# Changing a nanobody against a GntR family regulator, design by design

The surface this nanobody covers is mostly a set of β-strands, dotted with acidic and hydrophobic side chains and bordered by short stretches of helix and loop. It belongs to a GntR family transcriptional regulator from Vibrionaceae. Nothing here was measured: every structure and every effect on binding is a model's prediction.

Target sequence: MQDKITQIEETILPVHLFPKMNDTLVESSLQKLALSLGLEIDSYLTSYKAVSVSSEDAKILQCKRSTSAMNITNRGFLTSGEAFIVSDIIDINYQCTYHTKFNNESLQYRDQNDR

Starting nanobody: EVQLQASGGGLVQAGGSLRLSCAASGRTSNRNPMAWFRQAPGKEREFVTAIAASAGFTSYTDSVKGRFTISRDNAKNTVYLEMNSLKPEDTAVYYCATRLRRPGLVLLTIDDMDYWGQGTQVTVSS

Residues are numbered sequentially along each chain, not by an antibody scheme. At the start, the binder's CDR3 loop pairs its backbone with the target strand running through E9, T11 and L13. CDR2 covers target I12, P14, V86 and D88, and R31 in CDR1 forms a salt bridge with that same D88. Each design changes the running best and is compared with it.

## R101Y/G104N

Q: What happens when the binder's CDR3 takes R101Y and G104N together?

A: The predicted effect is strongly negative. Binder R101 had formed salt bridges with target E10 and D57, while G104 made backbone hydrogen bonds to target E9 and T11. The new design cannot be placed reliably on the target, so its contacts are unknown. Tyrosine gives up a charge suited to this acidic patch, but either change could be responsible.

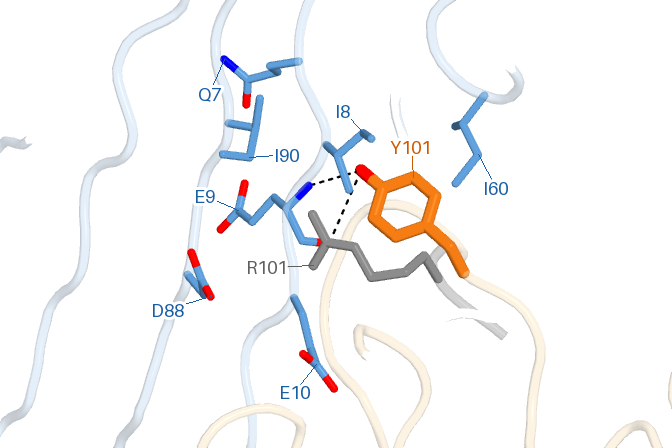
R101Y near target E9, E10, I60 and D88, with the old side chain gray, the new one orange and target residues blue. Only one of the repeated predictions is pictured each time, with dashes for its possible hydrogen bonds; the text follows the consensus of the predictions, so the two can differ.

## S54A/A55V

Q: How does the binder fare with S54A/A55V in CDR2?

A: It comes out ahead in the prediction and becomes the running best. Binder position 54 gives up its hydrogen bond to target D88, and the alanine only grazes the surface. Position 55 moves from D88 to lie against target T73 and R75, and binder F57 gains contact with target A83. Valine's extra carbons may cover these strands better, though the two changes are not tested apart.

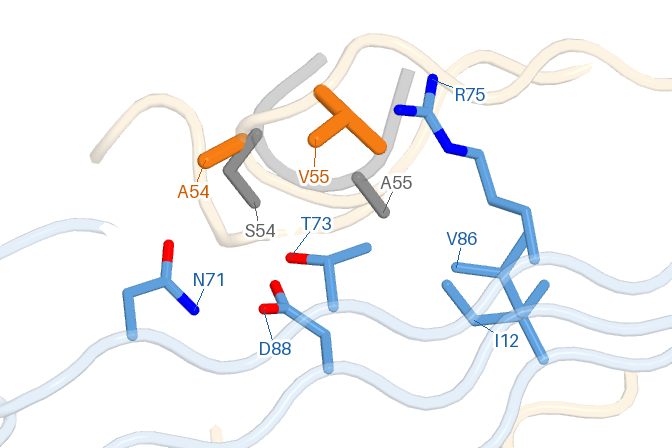
S54A and A55V beside target N71, T73, R75 and D88.

## F57Y

Q: What does F57Y, which adds a hydroxyl in CDR2, do?

A: The modelled interface deteriorates. Binder F57 rests on target I12, P14, A83 and V86, an entirely nonpolar group. Tyrosine loses the P14 contact and shows no hydrogen bond in return. The likely cost is a polar group placed where it has no partner.

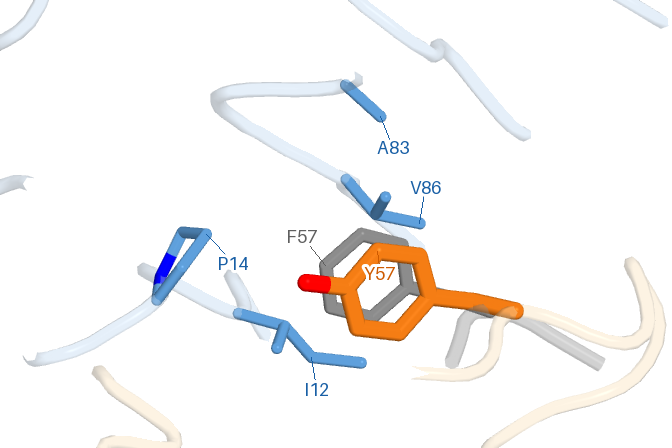
F57Y among target I12, P14, A83 and V86.

## S59F/G104Q

Q: What comes of pairing S59F in CDR2 with G104Q in CDR3?

A: This is a poorer predicted binder. Where serine only brushed the target, binder F59 covers target I12, P14 and V86, but binder F57 loses I12 and P14. The new ring seems to take over its neighbour's space. Meanwhile, binder Q104 lacks glycine's backbone hydrogen bonds to target E9 and T11, so both changes are suspects.

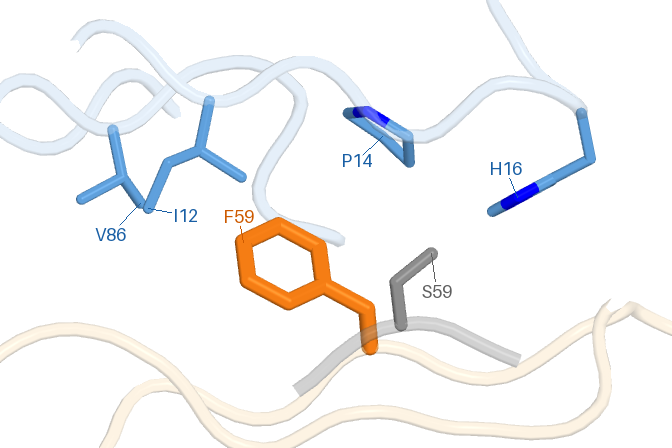
S59F near target I12, P14, H16 and V86.

## N32D/S59L

Q: And N32D in CDR1 with S59L in CDR2?

A: The pair is predicted to diminish binding sharply. Binder L59 reaches target I12, A83 and V86, but binder R31 loses its hydrogen bond to target N71, and binder V55 leaves target R75. Binder N32 lay lightly against target E56, whereas D32 finds no lasting contact. Repulsion between the two acids is plausible, although the leucine may share the blame.

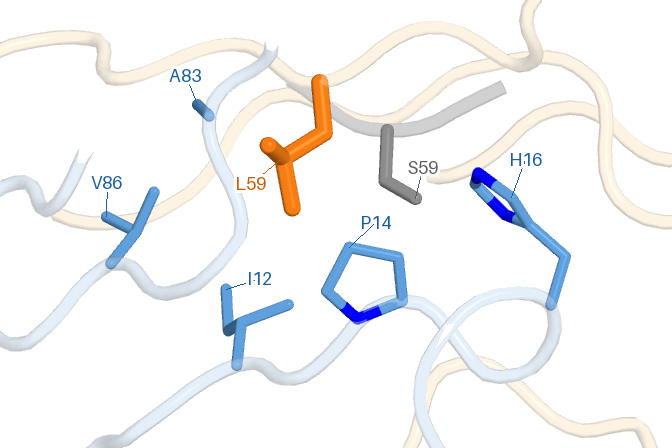
S59L near target I12, P14, A83 and V86.

## G104R/L105V

Q: How does CDR3 respond to G104R/L105V?

A: The design falls behind in the prediction. Binder R104 loses the backbone hydrogen bonds to target E9 and T11, and forms no salt bridge despite the nearby glutamates. The shorter V105 keeps target T11 and V26 but no longer reaches L13. Either loss could loosen the loop's hold on the strand.

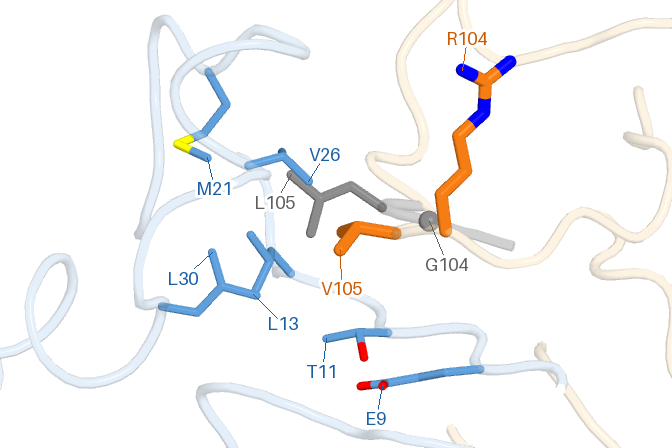
G104R and L105V near target E9, T11, L13 and V26.

## L107H

Q: What is the effect of L107H, further along CDR3?

A: The prediction is essentially unchanged, so the running best stands. Histidine keeps leucine's contacts with target L13 and M21, adds V15, and hydrogen-bonds to the backbone of target F18. Those gains may merely offset the cost of moving a polar ring out of water.

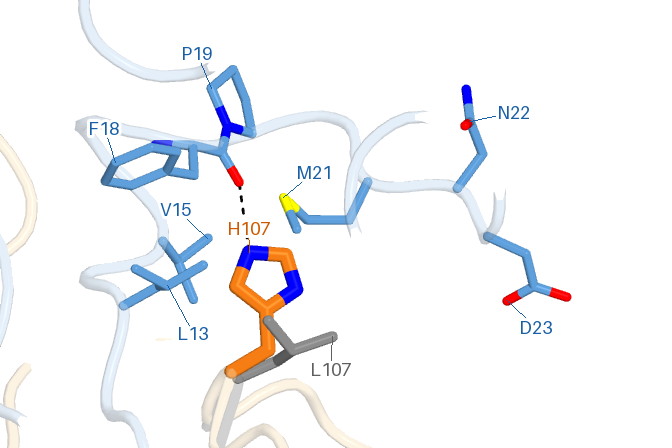
L107H beside target L13, V15, F18 and M21.

## L105I/L107S

Q: What if CDR3 carries both L105I and L107S?

A: The predicted effect is neutral, and neither change is kept. Binder I105 meets target T11, L13 and V26, just as leucine did. The small S107 loses target M21 and only skims L13. Both changes may be harmless, or they may cancel.

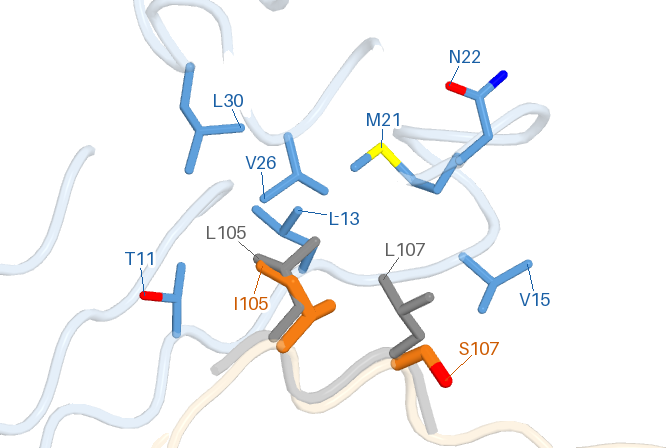
L105I and L107S near target T11, L13, M21 and V26.

## A53S/P103S

Q: How do two serines, A53S in CDR2 and P103S in CDR3, perform?

A: The modelled interface improves, making this the running best. Binder P103 had little contact with the target strand, while S103 hydrogen-bonds to the backbone of target E9. Serine has both a hydroxyl and a backbone NH that proline lacks, which suits an exposed strand edge. Binder position 53 loses its contact with target D88 in this model. The new bond is an attractive explanation, but the changes arrive together.

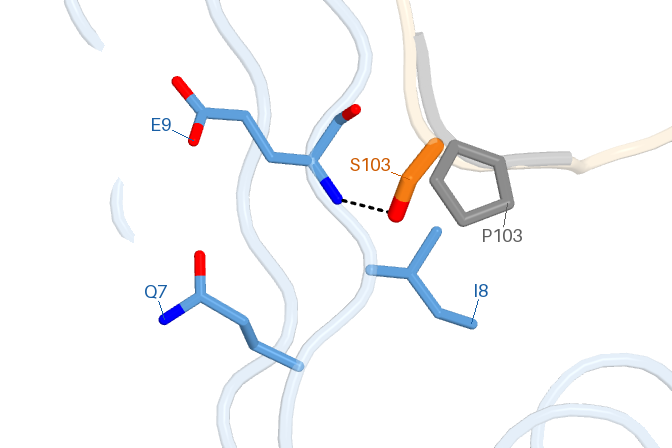
P103S beside target Q7, I8 and E9.

## G104L

Q: What does G104L do by itself in CDR3?

A: It comes out far behind in the prediction. Binder L104 keeps the backbone hydrogen bond to target E9 but loses the one to T11. Binder S103 also loses its bond to E9, and binder L107 slips off target L13. A side chain here appears to disturb the loop well beyond its own position.

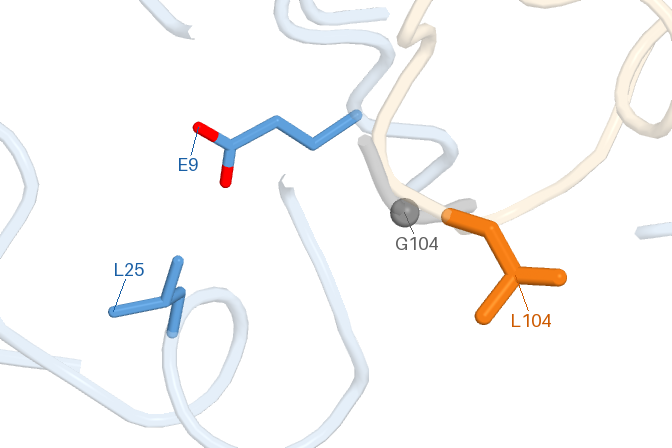
G104L with target E9 and L25.

## G104V

Q: What about a smaller side chain at the same spot, G104V?

A: The predicted effect is negative. As with leucine, binder position 104 loses its backbone bond to target T11, and binder S103 loses its bond to target E9. Glycine probably allows a close approach or a backbone shape that other residues struggle to match.

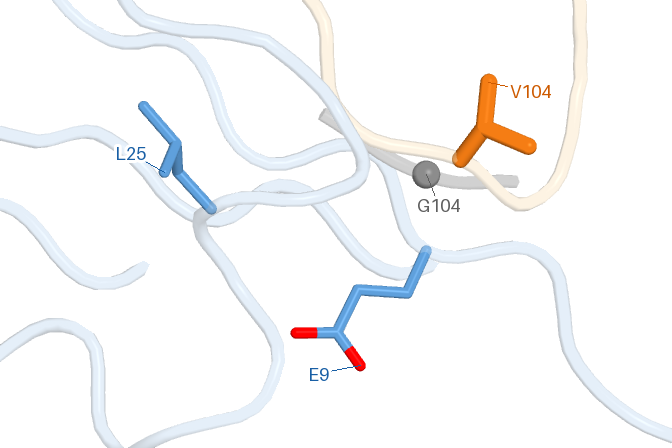
G104V with target E9 and L25.

## L105I

Q: How does L105I fare alone in CDR3?

A: It is predicted to boost binding and joins the running best. Both residues lie against target T11 and L13, so the contacts do not explain the gain. Isoleucine's β-branched side chain favors an extended backbone, which might help in this strand. Its earlier neutral showing came alongside L107S and on a different background.

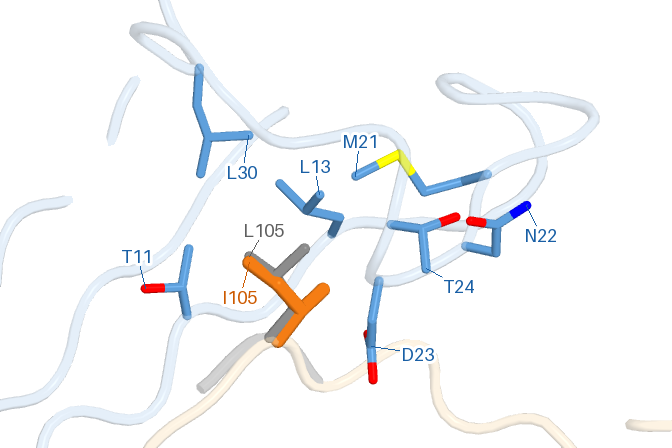
L105I near target T11, L13, M21 and L30.

## F57Y/G104M

Q: What happens when F57Y in CDR2 is combined with G104M in CDR3?

A: The result is a much poorer predicted binder. Binder Y57 again loses target P14. Binder M104 keeps the backbone bonds to target E9 and T11, so broken bonds cannot explain every setback at this position. Strain or crowding may contribute, but the tyrosine is already unfavorable alone and the shares cannot be separated.

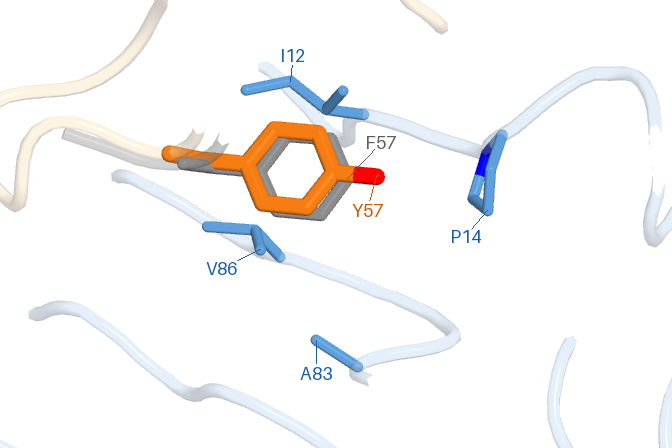
F57Y with target I12, P14, A83 and V86.

## S103H/L107V

Q: Where does S103H/L107V leave CDR3?

A: The modelled interface deteriorates badly. Binder H103 retains the hydrogen bond to target E9's backbone and also leans against that residue. Binder V107 keeps target M21 but loses L13 and V15. The shorter reach may matter, yet serine at 107 was tolerated alongside L105I, so the bulky histidine at 103 is also a candidate.

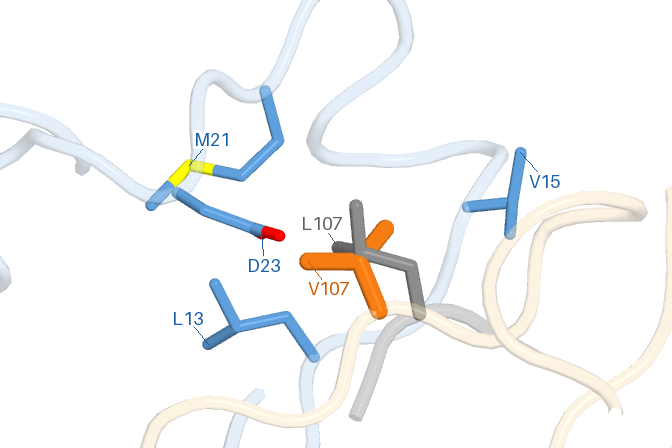
L107V near target L13, V15, M21 and D23.

## S53A/L107R

Q: What follows from S53A, a reversion in CDR2, together with L107R in CDR3?

A: The design draws level in the prediction and is not carried forward. In the running best as now modelled, binder S53 hydrogen-bonds to target D88; alanine drops that bond but touches D88 and V86. Binder R107 keeps leucine's contacts and adds hydrogen bonds to the backbone of target L13, V15 and F18. Against that, binder I105 loses target L13 and binder V106 loses its contact with target E10.

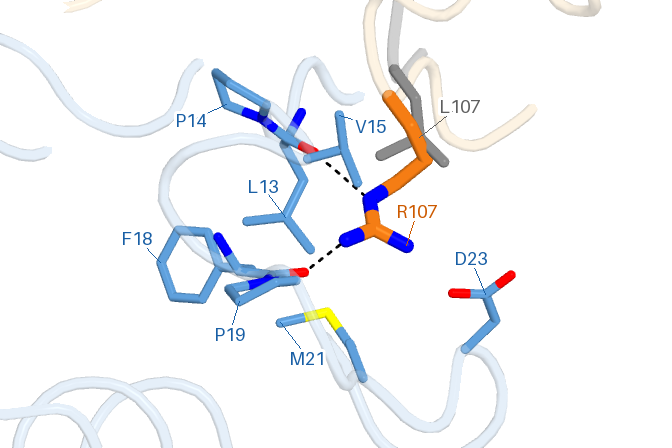
L107R beside target L13, V15, F18 and M21.

## L107R

Q: And L107R in CDR3 on its own?

A: Predicted binding stays about the same, and leucine remains. Arginine makes the same added hydrogen bonds and a salt bridge with target D23, while binder V106 again loses target E10. Extra polar contacts need not bring a net gain. The similar result with either residue at binder position 53 also hints that P103S drove the earlier improvement from the two serines.

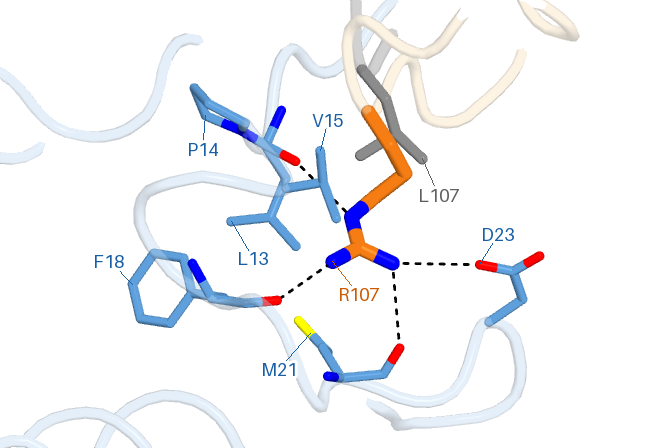
L107R near target L13, F18, M21 and D23.

## The overall best

The best design carries A53S/S54A/A55V/P103S/L105I. It is a far better predicted binder than the starting nanobody, though confidence in its modelled interface is only moderate.

Final sequence: EVQLQASGGGLVQAGGSLRLSCAASGRTSNRNPMAWFRQAPGKEREFVTAIASAVGFTSYTDSVKGRFTISRDNAKNTVYLEMNSLKPEDTAVYYCATRLRRSGIVLLTIDDMDYWGQGTQVTVSS

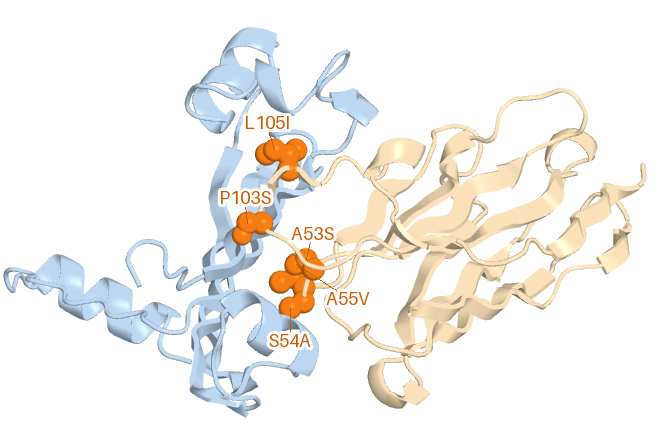
The final complex, with the target pale blue, the binder pale orange and side chains that differ from the start as orange spheres.

## What this target wants

Above all, the predictions favor a CDR3 that pairs closely with the target strand from E9 to L13. That means glycine at binder position 104, since every design replacing it falls behind. Around it they favor serine at 103, isoleucine at 105 and the untested valine at 106, whose backbone bonds to target T11 and L13. Binder position 107 is more forgiving, with leucine, histidine and arginine performing alike.

On the target's nonpolar patch of I12, P14, A83 and V86, the models prefer phenylalanine at binder position 57. The A54/V55 pair suits the neighbouring strands, with valine against target T73 and R75. The target's acids are met by binder arginines: R31 with D88, R99 with E10, and R101 with E10 and D57. These persist in the best model, though none is tested alone.

The clearest things to avoid, according to the predictions, are a side chain at binder position 104 and tyrosine at 57. Bulky hydrophobic residues at 59, an acid at 32, the loss of R101 and the S103H/L107V pair also look risky, but that evidence comes only from combined changes.